Q: The target is the endodeoxyribonuclease RalR from Xenorhabdus.

Its sequence is: MTVELKPCPFCGSNDLCPDYEDRGTSDEYAAWINCGGCGVDGPVTVWKSSYKDAERAAWELWNKREGK

The starting minibinder is: SRKERAEREVLEALRGAKSIDDVLRAMEDFRNKMLGLVSSPEDRRTVENLSKLIVHKAKRARSVEELKRAAAKSAKIMVDMLLN

Predicted complex (target, then binder):
């Protein structure tokens, strides 16, 4: 399934890429979306047990956007 | 396995990398190898996204070593996902 990310709310760029952090293990990840246009990071997810779960959560947080 | 060989090759290339461009070249080669090994659109998207992330990080990397660490982590995630 293809995920459609909304453009960056600050610069309008569609150059969006998931980024992540781990805890030094292969089973704890947090993620967010980074804008390649202006460098802003979206909201950071809670910790997930897999990269794919963290990435999906980051897409959802980005598209929800706090503040409207 | 083919995926383990690809991982070993990229980690060796990253170990020898001395510049940001070396790291980017190593990751591009790895991306192309992984795209030849995976078949599902979802797996291809993961390979593309993790590879693109290294390009994004290169714009802001403070050192070659910082970028090498990020690249190695992304390569491991790609291999682990496809072996699981």
């Amino acid at each position: 399934m293809t995920v459609e990310l909304k453009p960056c709310p600050f610069c309008g760029s569609n150059d969006l890429c998931p980024d992540y952090e781990d805890r030094g293990t292969s089973d704890e990840y947090a993620a967010w979306i980074n804008c390649g246009g202006c460098g802003v990071d979206g909201p950071v997810t809670v910790w997930k047990s897999s990269y794919k779960d963290a990435e999906r959560a980051a897409w959802e947080l980005w598209n929800k956007r706090e503040g409207k | 396995s083919r995926k383990e060989r690809a991982e070993r090759e990229v980690l060796e290339a990253l170990r020898g990398a001395k510049s940001i461009d070396d790291v980017l070249r190593a990751m591009e080669d790895f991306r192309n190898k992984m795209l030849g090994l995976v078949s599902s659109p979802e797996d291809r998207r993961t390979v593309e996204n993790l590879s693109k992330l290294i390009v994004h990080k290169a714009k802001r990397a403070r050192s070659v070593e910082e970028l090498k660490r990020a690249a190695a982590k992304s390569a491991k995630i790609m291999v682990d996902m496809l072996l699981n």

A: All the structures and binding outcomes here are computed predictions, not measurements.

Q: What does S74T do in the binder's helix 4?

A: Predicted affinity stays about the same, so the starting design remains the baseline. Threonine keeps serine's hydroxyl group, and the position still hydrogen-bonds to target Y20 through both backbone and side chain.

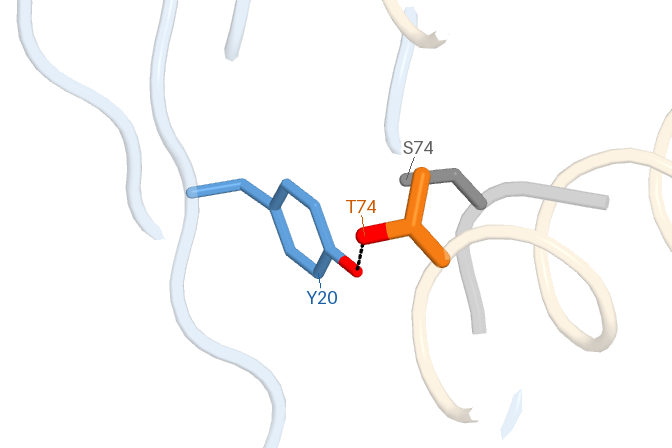
S74T is shown beside target Y20, with the old side chain gray, the new one orange and the target blue. Here and below, any dashes link polar atoms that lie close in one sampled model; some don't hold up in repeat predictions, and the text doesn't count them.

Q: What about N49I, L53F, A70F and I77F together?

A: Predicted affinity falls sharply, and the variant has no reliable placement on the target. In the baseline, binder N49 hydrogen-bonds to target E55, while binder L53 and I77 lie against target Y20, which binder A70 grazes. Three phenylalanines may crowd that tyrosine, but no single change can be blamed.

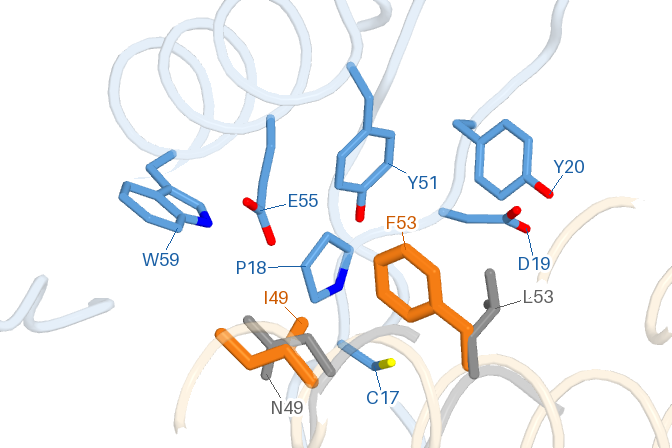
L53F and N49I are overlaid on the baseline's pose near target C17, P18, D19, Y20 and E55.

Q: How does N49R with K52E, L53F and K73I fare?

A: It is expected to hurt badly, and no dependable binding arrangement emerges. The baseline's K52 and K73 form salt bridges with target D15 and D22, respectively. Reversing one charge and removing the other plausibly suits this acidic stretch poorly, though the other changes may contribute.

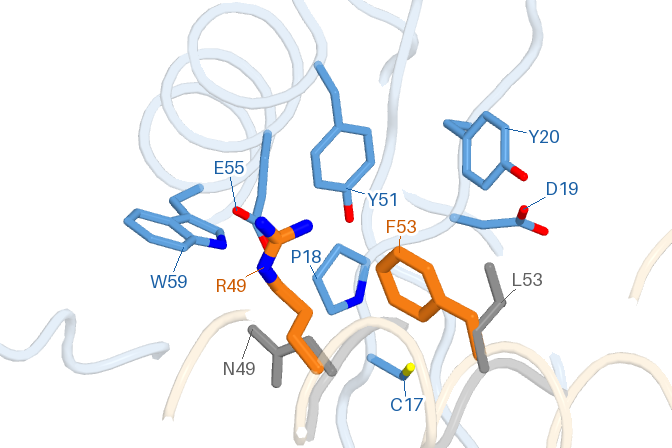
L53F and N49R are overlaid on the baseline's pose beside target P18, D19, Y20 and E55.

Q: What happens with K3P, D29N, E42D and L53N?

A: Predicted affinity rises, and all four changes enter the baseline. Binder L53, in helix 3, rests against target C17, D19 and Y20. Asparagine instead hydrogen-bonds to target D19 and the backbone of P18, so a small amide may suit this polar strand better. Binder positions 3 and 29 make no lasting contact, and 42 only brushes the target. L53N is thus the likeliest contributor, although it is not isolated.

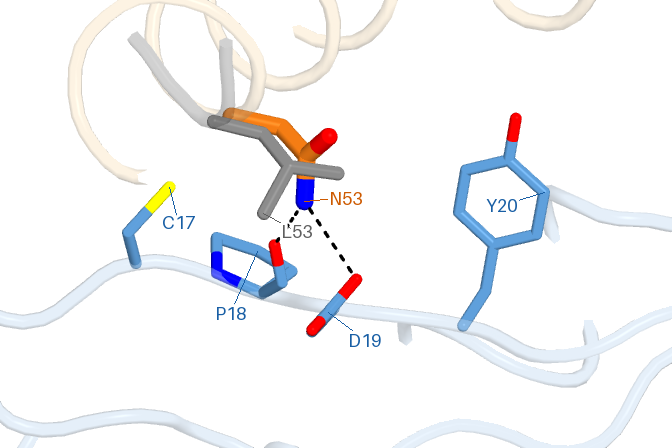
L53N is shown with target C17, P18, D19 and Y20.

Q: And T46W, L50Y, K52F and N53V, all in helix 3?

A: The predicted effect is strongly negative, with the binder's position left uncertain. The changes remove the groups that bond to target D15, P18 and D19, and put large rings where binder T46 and L50 meet target Y51. Lost polar pairing and crowding could both matter.

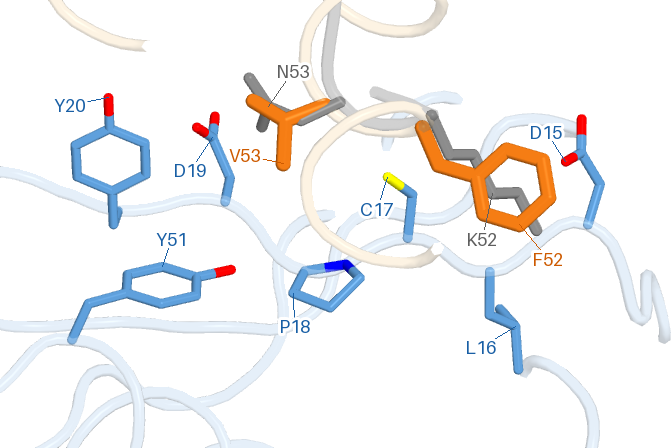
N53V and K52F are overlaid on the baseline's pose along target D15 through Y20.

Q: What comes of R45H, L50M, K59A and A70Q?

A: This variant is predicted to bind more weakly. Binder R45 lies against target W59, whereas histidine only grazes target T2, and K59A removes a salt bridge to target D15. Methionine keeps leucine's contacts with target Y20 and Y51, and binder position 70 stays peripheral. The losses at 45 and 59 are plausible causes, but the changes cannot be separated.

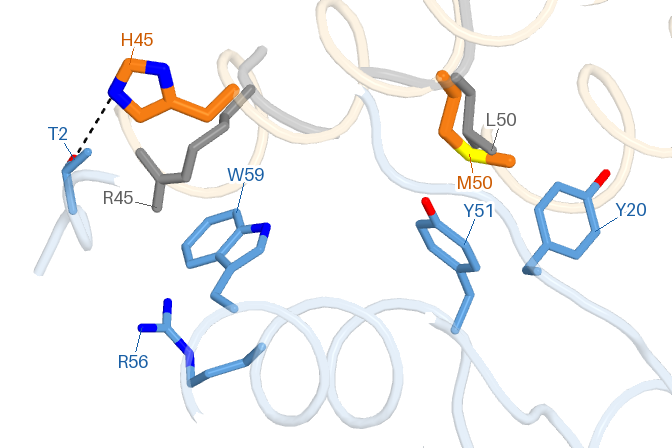
R45H and L50M appear with target T2, Y20, Y51, R56 and W59.

Q: How does S74Y do on its own?

A: Predicted affinity falls. The baseline's serine by now hardly reaches target Y20, and tyrosine adds a hydrogen bond to target D19. However, binder N53 loses its own bond to that aspartate, and binder T46 and L50 lose contact with target Y51. The ring seems to disturb more than it adds.

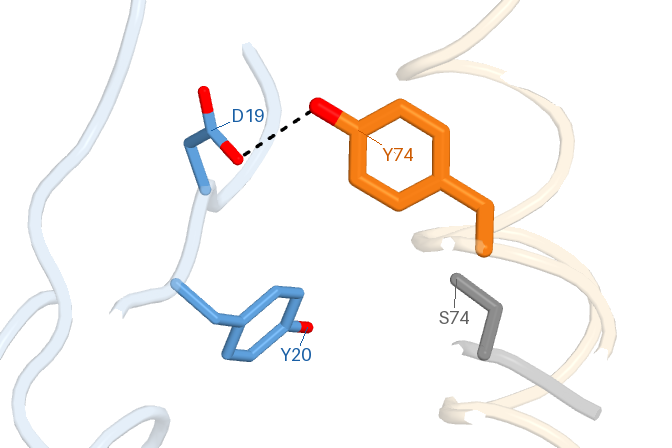
S74Y is shown beside target D19 and Y20.

Q: What about K18R with T46I?

A: The pair is expected to help, and both are carried forward. Binder T46, in helix 3, contacts target Y51, while isoleucine also reaches target K52 and E55. Its larger nonpolar surface probably fits the ring and the carbon stretches of those charged side chains. Binder position 18, in a loop, has no persistent target contact, so T46I is the likelier cause.

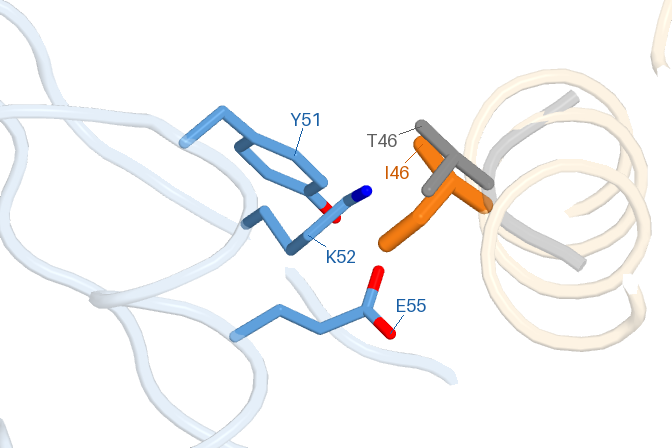
T46I is shown with target Y51, K52 and E55.

Q: What is the effect of N49D?

A: Predicted affinity rises sharply, making this the new baseline. Both side chains sit against target P18 and E55, but aspartate gives up the hydrogen bond to that glutamate and places a like charge nearby, which is normally unfavorable. Binder R45 gains a hydrogen bond to the backbone of target V3, yet the contacts do not really explain so large a gain.

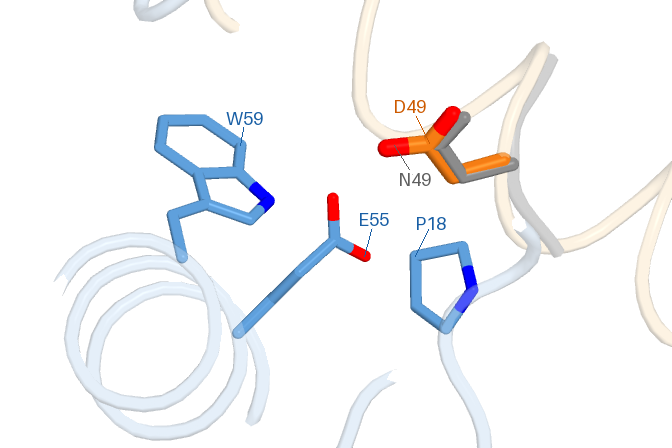
N49D appears beside target P18, E55 and W59.

Q: And L50A?

A: The variant is predicted to bind far more weakly. Leucine lies against target Y20 and Y51, while alanine holds neither. The binder shifts, and its D42 and D43 lose their salt bridges to target R56 and K52. This single change suggests that leucine anchors helix 3 on the two tyrosines.

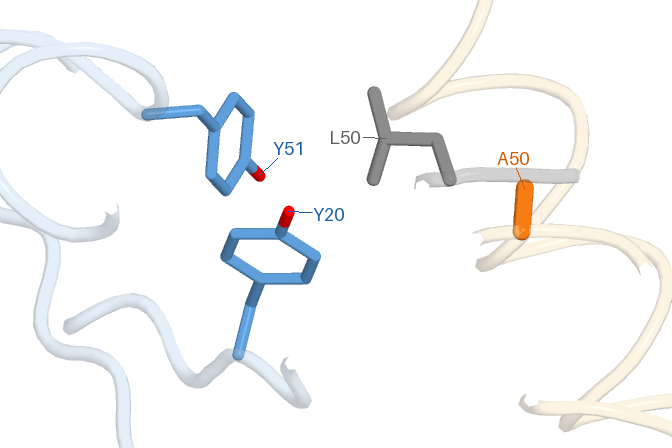
L50A is shown with target Y20 and Y51.

Q: How do R45M, N53I, K57Y and K73Y fare together?

A: They are expected to hurt greatly, and the complex has no trustworthy structure. In the baseline, binder K57 and K73 pair with target D19 and D22, while binder R45 and N53 hydrogen-bond to the target backbone. Replacing so many charged and polar groups probably undoes that network, though their shares are unknown.

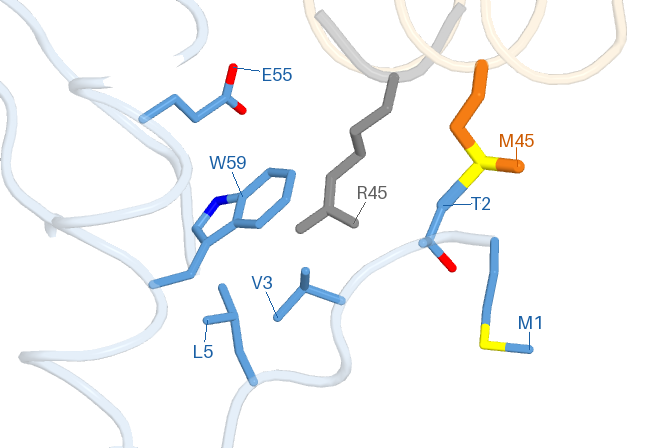
R45M is shown near target M1, T2, V3, L5, E55 and W59.

Q: What about K73W and I77Y in helix 4?

A: Predicted affinity falls steeply, again without a well-defined placement. Tryptophan cannot replace lysine's salt bridge to target D22, and tyrosine may be too large where isoleucine nestles among target Y20, Y29 and Y51. Either or both could be responsible.

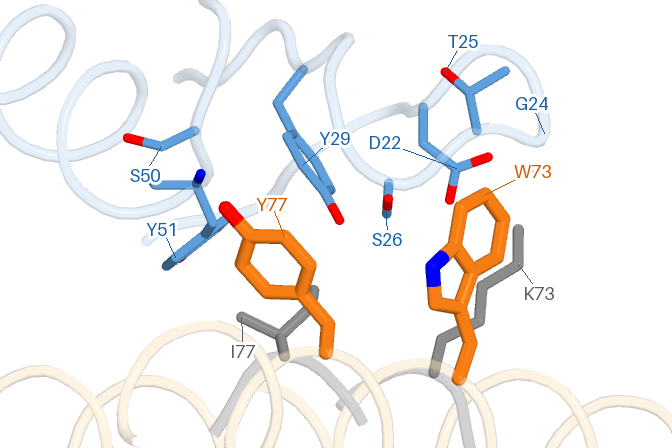
K73W and I77Y are overlaid on the baseline's pose near target D22, S26, Y29 and Y51.

Q: What does S74F do?

A: Its predicted effect is strongly negative. Phenylalanine presses against target Y20, which serine only brushes, but binder D42 and R45 lose their bonds to the backbone of target M1 and V3, and binder I46 loses target E55. As with tyrosine, a ring here appears to unsettle contacts along helix 3.

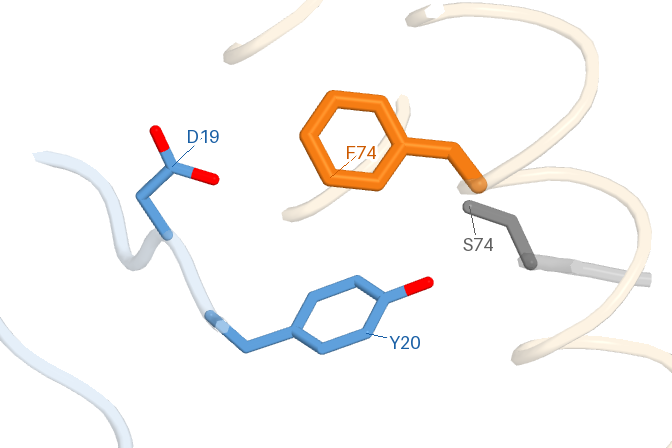
S74F appears beside target D19 and Y20.

Q: And L50H with S51T?

A: Much weaker binding is predicted. Histidine keeps leucine's contact with target Y20 but not Y51, and binder D42 and D43 lose their salt bridges. Binder position 51 has no lasting contact either way, so the likelier explanation is that a polar ring substitutes poorly for leucine.

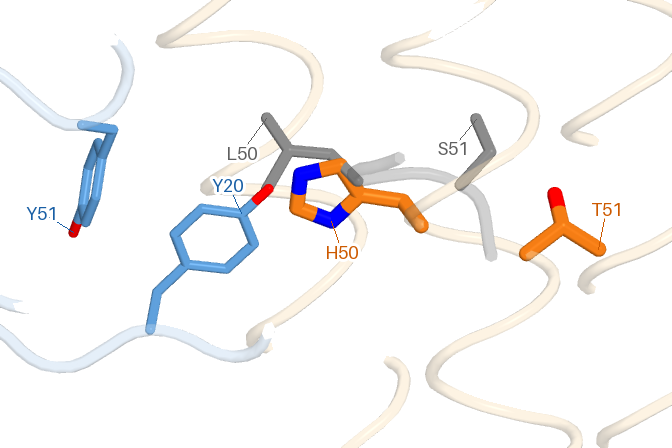
L50H and S51T are shown with target Y20 and Y51.

Q: What happens with K52R, K73R, K76A and I77V?

A: Predicted affinity falls a long way. Binder R52 keeps the bonds to target D15 and L16 but loses contact with C17. Binder R73 trades the salt bridge to target D22 for a hydrogen bond to the backbone of Y20 and contact with E21. Valine no longer reaches target Y29, and K76A removes a glancing contact with target S26. Several modest losses may add up, even though most of these changes are conservative.

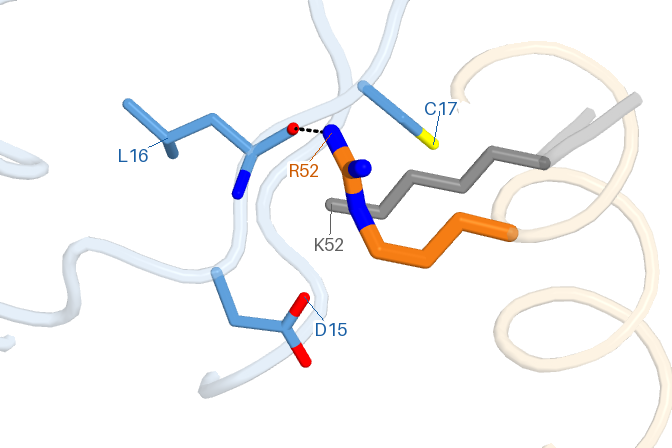
Binder K52R is shown with target D15, L16 and C17.

Q: What about R18K, D42E, D49N and N53F?

A: The combination is expected to hurt substantially. Phenylalanine lies against target C17, D19 and Y20 but lacks asparagine's hydrogen bonds, and binder K52 and K57 lose their salt bridges. D42E gives up the bonds to target M1 and R56. D49N restores the hydrogen bond to target E55 but reverses a large predicted gain, so it probably shares the blame.

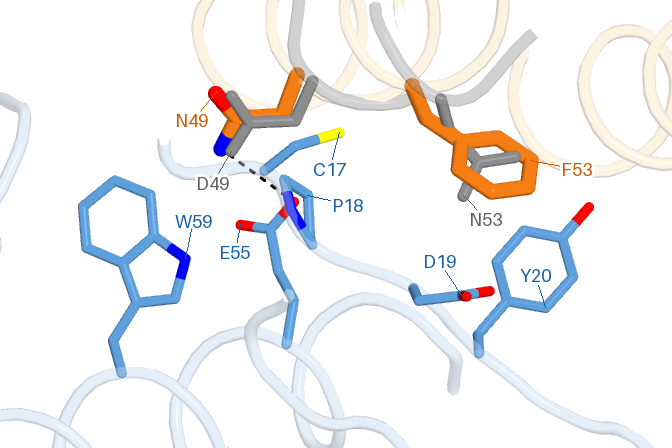
D49N and N53F appear with target C17, P18, D19, Y20, E55 and W59.

Q: Which design comes out best overall?

A: The one carrying K3P, K18R, D29N, E42D, T46I, N49D and L53N. It is predicted to bind far more tightly than the start, with a confidently modelled interface.

Its sequence is: SRPERAEREVLEALRGARSIDDVLRAMENFRNKMLGLVSSPDDRRIVEDLSKNIVHKAKRARSVEELKRAAAKSAKIMVDMLLN

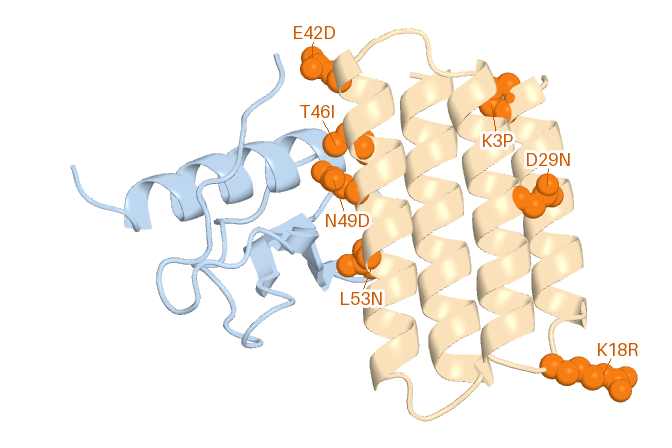
The whole final complex is shown with the target pale blue, the binder pale orange and the side chains that differ from the start as orange spheres.

Q: What does this target want from a binder?

A: The predictions favor medium-sized aliphatic side chains against the target's tyrosines: binder L50 on Y20 and Y51, binder I46 on Y51, and binder I77 among Y20, Y29 and Y51. The evidence is most direct for L50.

Around that core, they favor polar partners. Binder K52, K57 and K73 pair with target D15, D19 and D22, and binder N53 hydrogen-bonds to the target strand at P18 and D19. Binder D42 and D43 meet target R56 and K52, while binder R45 reaches target V3 and W59. Support for these comes from modelled contacts and combined changes. Aspartate at binder position 49 is strongly favored over asparagine on its own, for unclear reasons.

The predictions argue against shrinking binder L50 to alanine or putting a ring at position 74, where serine and threonine do about equally well. They also disfavor combinations that strip the lysine salt bridges or load the interface with aromatic side chains.